User: How does a nanobody hold a surface where greasy side chains, charges and exposed backbone lie side by side? The target is the TATA-box-binding protein of Nitrosotenuis, or possibly one domain of it.

Target sequence: MEFVRKITQDDFVIITNRLRTDFNLIFYKSDDPSIMESFKIFTRVKNIKTIYYKNGTLLVRGDAATPEYQHVLDVITSILNPQ

Starting nanobody: QVQLQESGGGSVQAGGSLKLSCAASGRTFSIDVFGWFRQAPGQDREFVATIKPNGNTVYADSVKGRFTISRDNAKNTGYLQMNSLKPEDTAVYYCAANVRLSSSPLGYETYWGQGTQVTVSS

Predicted complex (target, then binder):
Amino acid sequence: MEFVRKITQDDFVIITNRLRTDFNLIFYKSDDPSIMESFKIFTRVKNIKTIYYKNGTLLVRGDAATPEYQHVLDVITSILNPQ
Amino acid sequence: QVQLQESGGGSVQAGGSLKLSCAASGRTFSIDVFGWFRQAPGQDREFVATIKPNGNTVYADSVKGRFTISRDNAKNTGYLQMNSLKPEDTAVYYCAANVRLSSSPLGYETYWGQGTQVTVSS
């Protein structure tokens, strides 16, 4: 399952800092020049891959059946749609 | 820059124990996550364990209950206590550290050690 959204760099920083509170993140360098930042979120079951592209695209790939993936998506959507 | 130095690898018989260390050194930095990964010949690098500064841990299912990750924040050092070792644990073990270099909003960098060999024989 992939979640894809155009976001600002400021929102990406906020999302990343919030995810670091709940999860353990490892950041990876990529040879792909279109990628600004990438990291994996390690869980007991399956890792969640996150890529932020230089054009502002956020991609989040994980197993939609897991509670951890839903938690990540809830964090992201709550930041993008604040109350 | 940050440099990571693994130590503590070696050869043991099945059922034995080893403790790996990963010492971080370099410029002023703060370490968020320490991680241990391993790679056996012909395999992709596999997640083993991670630990946050507050002590929160995640383990791969294959090592849960046998391995314990820990860290000494004052020494910028991470550890992996490996008990009840099996031949399937044979691999090169790599440590990783996520570092935030201050001032940069996207300045997270992960540094990797060179690896230390762990060999478990029957």
């Amino acid at each position: 399952m992939e979640f894809v959204r155009k976001i600002t760099q400021d929102d990406f920083v906020i999302i990343t800092n919030r995810l670091r509170t709940d999860f353990n993140l490892i950041f990876y360098k990529s040879d792909d020049p279109s990628i600004m930042e990438s990291f994996k979120i390690f869980t007991r079951v399956k890792n969640i891959k996150t890529i932020y592209y230089k054009n502002g695209t956020l991609l989040v790939r994980g197993d939609a059946a897991t509670p951890e993936y839903q938690h990540v998506l809830d964090v992201i959507t709550s930041i993008l749609n604040p109350q | 820059q940050v440099q990571l130095q693994e130590s503590g690898g070696g050869s043991v018989q099945a059922g034995g124990s080893l403790k790996l260390s990963c010492a971080a050194s370099g410029r002023t930095f703060s370490i968020d996550v320490f991680g241990w990964f391993r790679q056996a010949p012909g395999q992709d690098r596999e997640f083993v364990a991670t630990i946050k500064p507050n002590g929160n841990t995640v383990y791969a299912d294959s090592v849960k209950g046998r391995f314990t990750i820990s860290r000494d924040n004052a020494k910028n050092t991470g550890y992996l206590q490996m008990n009840s070792l099996k031949p399937e644990d044979t691999a090169v073990y790599y440590c990783a550290a996520n570092v935030r270099l201050s001032s940069s909003p996207l300045g997270y960098e992960t540094y990797w050690g060179q690896g230390t060999q762990v060999t478990v024989s029957s």

Expert: It has to cover the greasy patches without leaving buried polar groups unpartnered. Here, the binder's CDR2 meets target N24, CDR3 runs past target F12, V13 and F27, and framework phenylalanines rest against target F42. Numbering is sequential along each chain, not an antibody scheme. Every structure and effect on binding here is a computed estimate, not a measurement.

User: If the first round makes the binder replacement L106P, does it lose grip?

Expert: Yes, its predicted grip loosens sharply. L106 in CDR3 lies against F12 and V13 on the target helix, and with proline the binder has no reliable placement. Proline shortens the side chain and restricts the backbone, which may distort the loop.

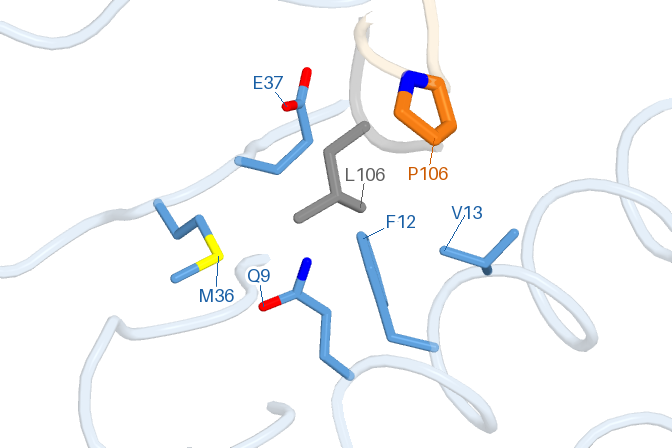
L106P laid onto the earlier pose near target F12 and V13, with the old side chain gray, the new one orange and target residues blue. Each close-up shows one of several predicted models, with close polar atoms joined by dashes; the description keeps to bonds found in a majority of the models.

User: Is Y59N something I'd regret ordering?

Expert: No, predicted binding improves greatly, making this the best design so far. Both tyrosine and asparagine at this CDR2 position only graze target R44. The gain appears at binder D61, which now lies against R44, forming a salt bridge and a backbone-to-backbone hydrogen bond. Removing the ring may let this stretch settle closer.

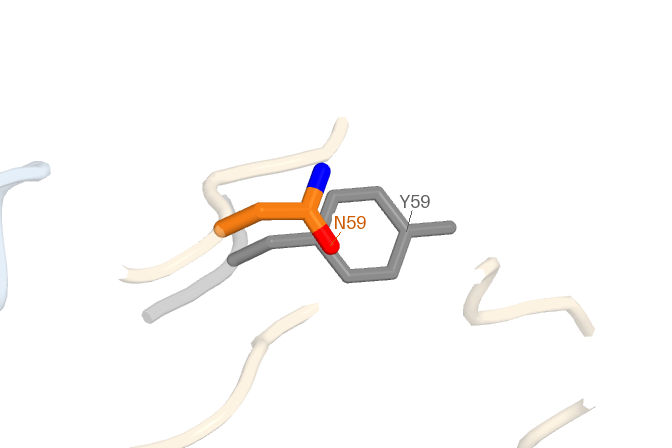
Y59N, with no target residue close enough to draw.

User: Rate T50Y: helps, hurts, or neutral?

Expert: It hurts badly in the prediction. T50 in CDR2 touches target N24 and hydrogen-bonds to it, while the tyrosine variant finds no dependable pose. The ring is probably too bulky for that spot.

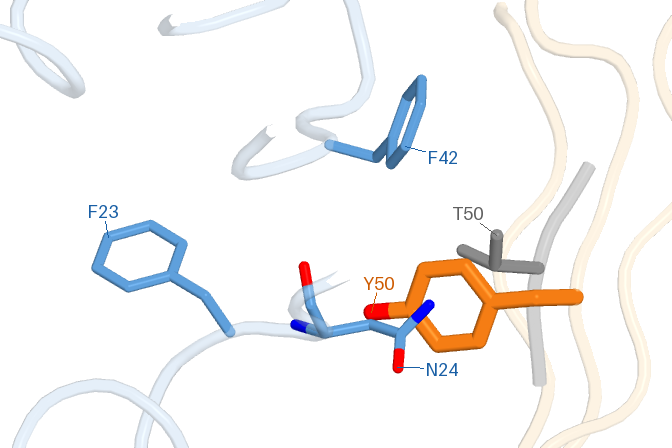
T50Y beside target F23, N24 and F42.

User: If L106E is made, does binding suffer?

Expert: Yes, it is predicted to suffer. Leucine covers target F12 and V13, but glutamate makes no lasting contact. A carboxylate is costly to strip of water, and those hydrophobic residues offer it no partner.

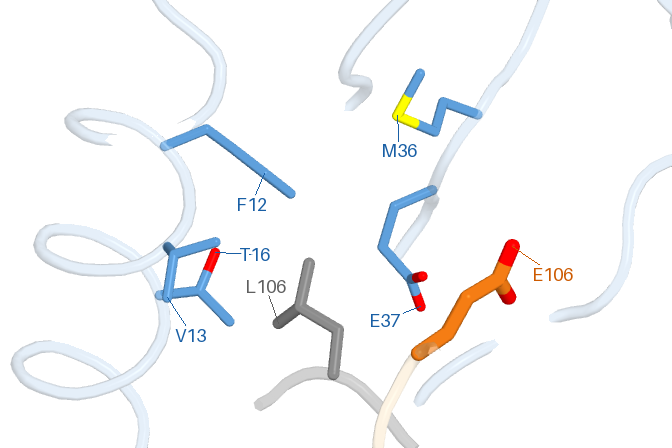
L106E near target F12, V13 and E37.

User: Does combining K52T, P105Q and T110M cost grip?

Expert: Yes, the modelled grip is much looser. In CDR2, T52 still touches target N24 but lacks lysine's hydrogen bonds to the backbone of target R20 and F23. In CDR3, Q105 gives up proline's contact with target V13, and M110 touches target I26 and Y28 but loses threonine's hydrogen bond to the target F27 backbone. The blame can't be divided among them.

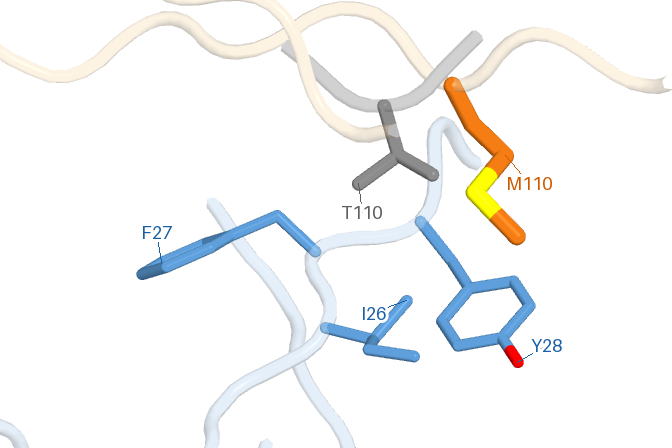
T110M beside target I26, F27 and Y28.

User: Would I regret N59Y, L106Y and T110D together?

Expert: Probably; predicted binding gets far worse, and no convincing complex forms. The set restores the less favored tyrosine at 59, puts a larger ring by target F12 and V13, and brings a charge next to target I26 and F27. Any of these could contribute.

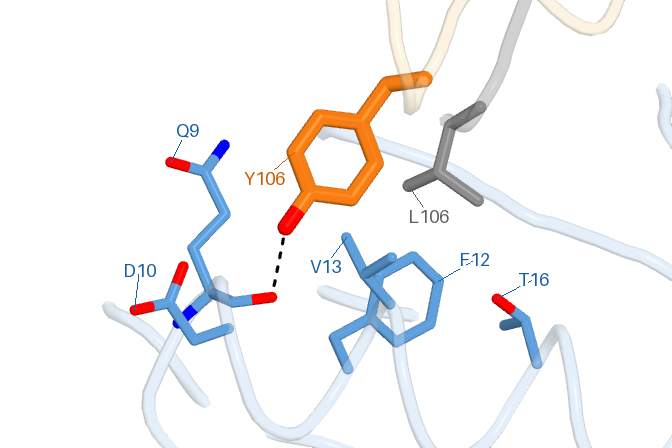
L106Y near target F12, V13 and T16.

User: How does L106M rate?

Expert: It hurts, by the prediction. Methionine keeps leucine's contacts with target F12 and V13 and also reaches target E37, so the contacts don't explain the drop. Its greater flexibility may carry a cost.

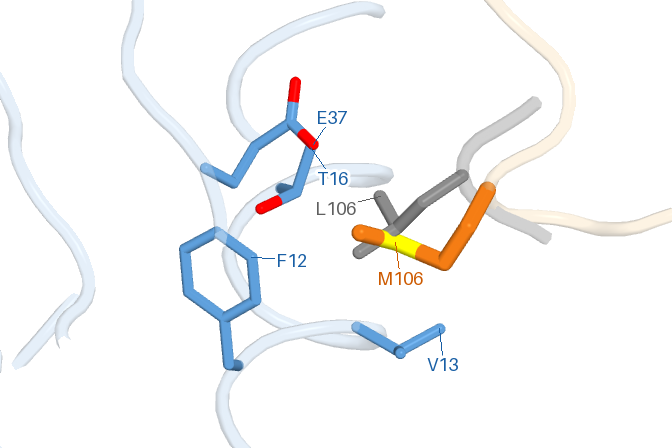
L106M among target F12, V13, T16 and E37.

User: Does binding suffer with N56R?

Expert: No, it is predicted to improve, and this becomes the best design so far. Asparagine in CDR2 only brushes target N24. Arginine hydrogen-bonds to the backbone of target R20, T21 and F23, lies along D22 and F23, and bonds to N24 through both side chain and backbone. Its long reach and multiple donors seem suited to the carbonyls exposed where the target helix ends. Binder K52 gives up its bond to F23 and sits near the like charge of R20.

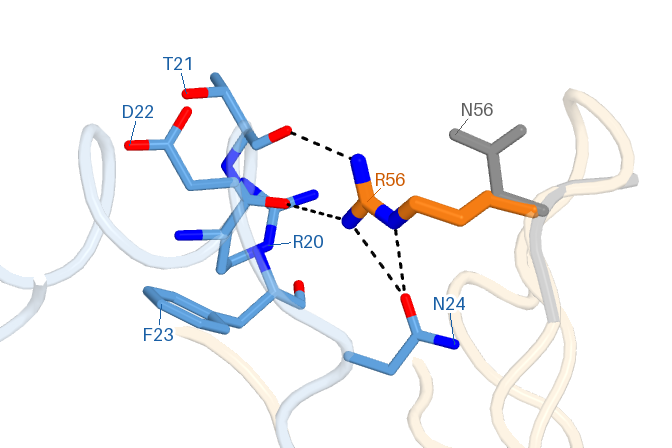
N56R beside target R20 through N24.

User: With I51R added, does the binder lose grip?

Expert: Yes, its computed grip weakens greatly. Either residue hardly reaches target N24, but binder R56 loses its hold on target F23 and the R20 backbone. Position 51 usually points into a nanobody's core, so a charge there may unsettle CDR2.

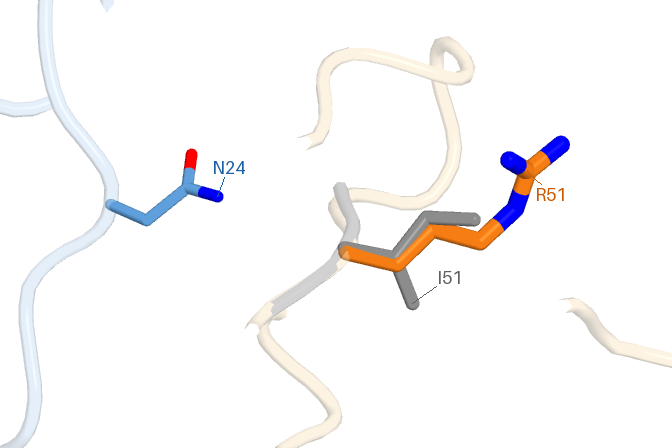
I51R near target N24.

User: Is Y108I an order I'd regret?

Expert: Probably; expected binding gets much worse. Isoleucine in CDR3 still lies against target R20 and F27 but cannot make tyrosine's hydrogen bond to R20. Binder R56 also loses its bond to the R20 backbone. In this setting, those losses appear to outweigh new bonds from binder N98 to the backbone of target L25 and F27.

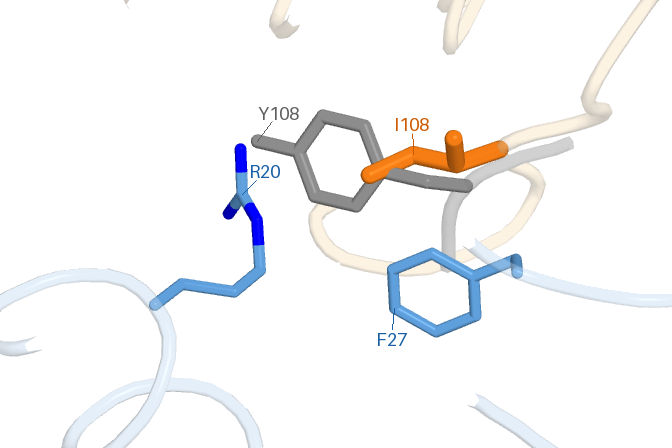
Y108I beside target R20 and F27.

User: Rate R56E, V58N and T110Y as a set.

Expert: They hurt severely in the prediction, leaving no trustworthy pose. Glutamate cannot donate arginine's hydrogen bonds, asparagine makes the valine contact with target T43 polar, and tyrosine may crowd the target strand at I26 and F27. Their separate effects are unknown.

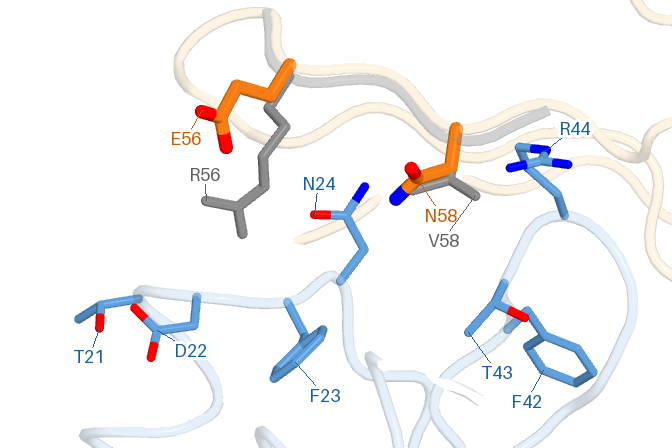
R56E and V58N laid onto the earlier pose, near target D22, N24 and T43.

User: Would binding suffer under R56W, Y108R and T110V?

Expert: Yes, heavily, as modelled. W56 keeps only a contact with target D22, abandoning arginine's hydrogen bonds. R108 gains a salt bridge to target E37 but puts its charge near R20, where tyrosine made a hydrogen bond. V110 touches target I26 and Y28 and bonds to F27 backbone to backbone. The new contacts apparently don't compensate, though no single replacement can be blamed.

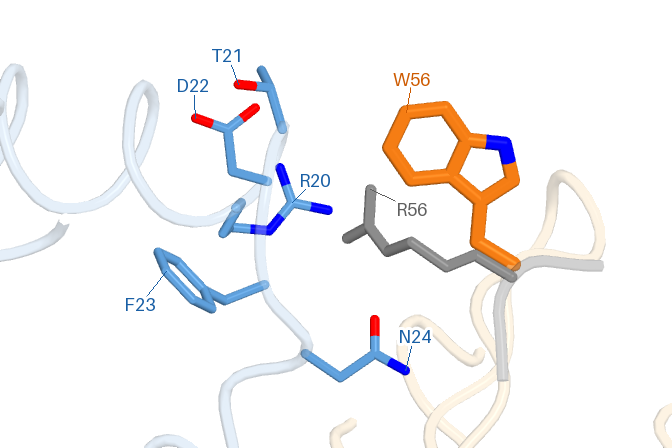
R56W beside target R20 through N24.

User: Does R56I alone loosen the grip?

Expert: Yes, the predicted grip loosens. Isoleucine has no side-chain donors and only skims target N24. Binder K52 regains its bond to the target F23 backbone, but that seems a poor substitute for arginine's network.

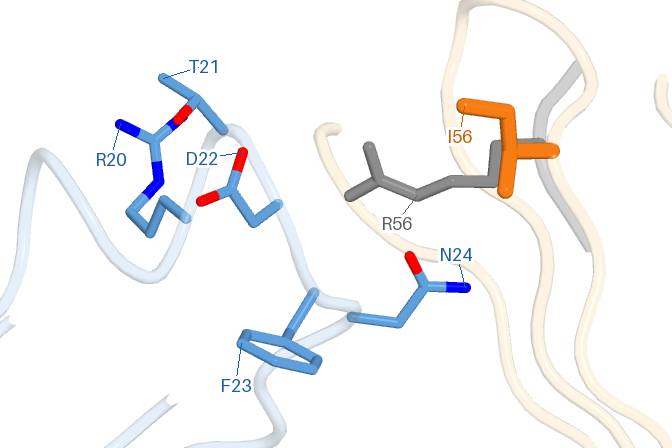
R56I beside target R20 through N24.

User: Would I regret N59R?

Expert: Not really; predicted binding is about unchanged, and N59 stays. Arginine, like asparagine, makes only glancing contact with target R44. The earlier gain therefore probably owes more to removing tyrosine than to adding asparagine.

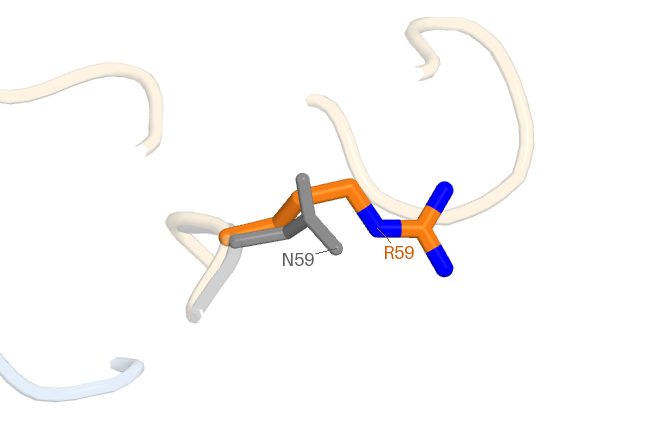
N59R, with no target residue near enough to show.

User: Do D32S, Y108F and T110I together help, hurt, or neither?

Expert: They hurt a great deal, computationally. S32 in CDR1 loses aspartate's salt bridge to target R20. F108 still touches target R20 and F27 but lacks the hydroxyl that bonds to R20. I110 rests on target I26 and Y28 without threonine's bond to the F27 backbone. Each removes a polar link, and the losses may add up.

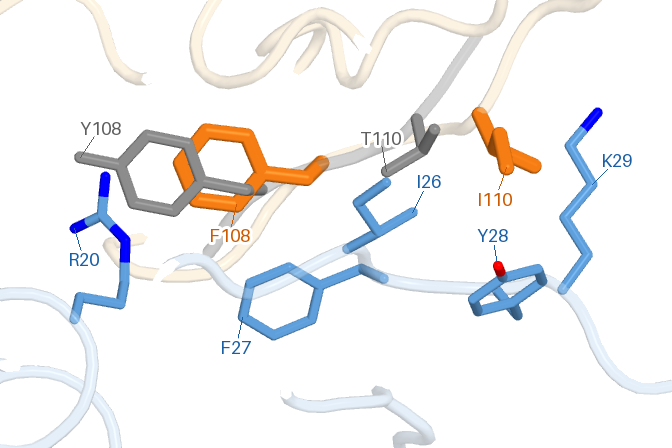
T110I and Y108F near target R20, I26, F27 and Y28.

User: If N98T, L106T and Y108I are made together, does binding suffer?

Expert: No, predicted binding improves, giving a new best design so far. In the preceding design, N98 only grazes target L25 and F27, and L106 by now only grazes E37. T98 instead rests against target I26. T106 nestles among target F12, T16, F27 and E37, hydrogen-bonding to E37 through side chain and backbone. I108 keeps tyrosine's contacts with target R20 and F27, minus the hydrogen bond. Binder S104 now bonds to E37 too, and P105 reaches target Q9, though binder R100 sits near R20's like charge.

Y108I alone is strongly disfavored, so its effect seems to depend on its neighbors. CDR3 probably reseats as a unit, and neither threonine can take sole credit.

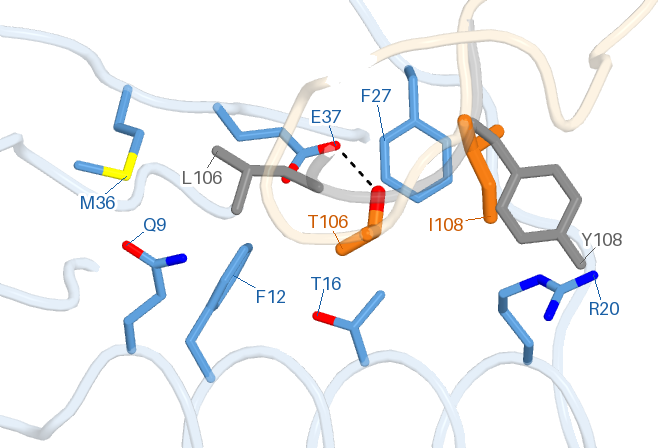
L106T and Y108I among target F12, T16, R20, F27 and E37.

User: Does the R56S variant lose grip?

Expert: Yes, its expected grip loosens. Serine only brushes target N24 and seems too short to reach the carbonyls that arginine binds. Binder K52 picks up bonds to the backbone of target T21 and F23, apparently without making up the difference.

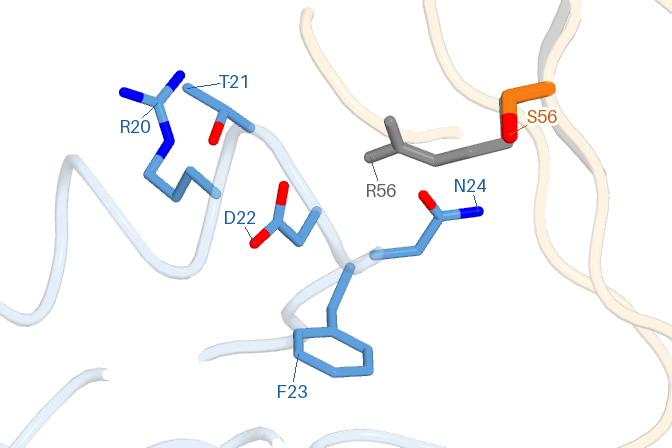
R56S beside target R20 through N24.

User: Is S104D something I'd regret?

Expert: Probably; modelled binding gets far worse. Serine in CDR3 touches target E37 and hydrogen-bonds to it, whereas aspartate holds no stable contact, plausibly because the carboxylates repel. Binder R56 also loses its bonds to the backbone of target R20 and F23, suggesting a wider shift.

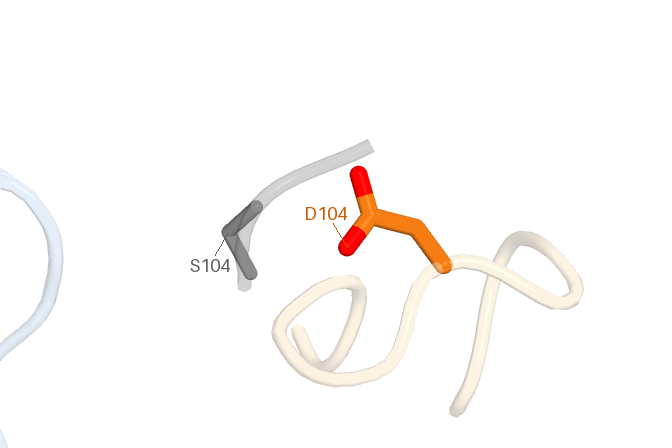
S104D, with the old binder laid onto the new pose and no target residue close enough to draw.

User: Which design comes out best overall?

Expert: The one carrying Y59N, N56R, N98T, L106T and Y108I. Its interface is confidently modelled, and it is predicted to bind far better than the start.

Final sequence: QVQLQESGGGSVQAGGSLKLSCAASGRTFSIDVFGWFRQAPGQDREFVATIKPNGRTVNADSVKGRFTISRDNAKNTGYLQMNSLKPEDTAVYYCAATVRLSSSPTGIETYWGQGTQVTVSS

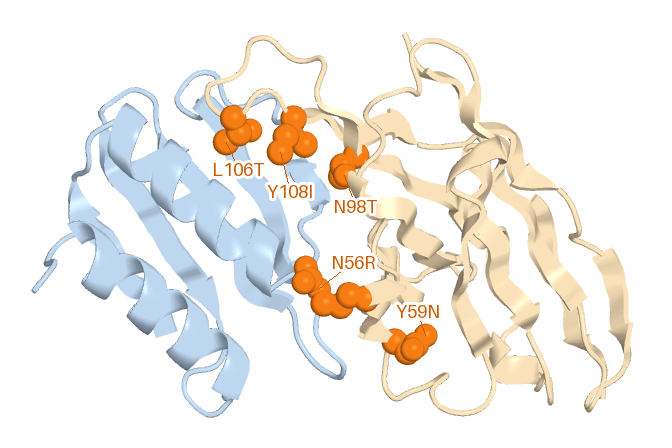
The whole final complex, with the target pale blue, the binder pale orange and side chains that differ from the start as orange spheres.

User: So what does this target want from a binder?

Expert: The predictions favor a long hydrogen-bond donor, arginine, at binder 56 for the backbone of target R20, T21 and F23, with a compact T50 against target N24 and I51 left in place. They favor small hydroxyl side chains at 104 and 106 facing target E37, with T106 and I108 supported only as a set with T98. At 59, asparagine or arginine is preferred to tyrosine, apparently letting binder D61 pair with target R44.

The best design also keeps binder D32 paired with target R20, E109 with target K29, and T110 bonded to the target F27 backbone. Binder F37 and F47 cover target F42, and W112 covers target Y28. These contacts are not tested singly.

The predictions disfavor acids at 104 or 106, proline or methionine at 106, a bulky ring at 50, arginine at 51, and short or greasy side chains at 56. They also disfavor giving up a hydrogen bond, as at 108, unless the surrounding loop gains contacts in return.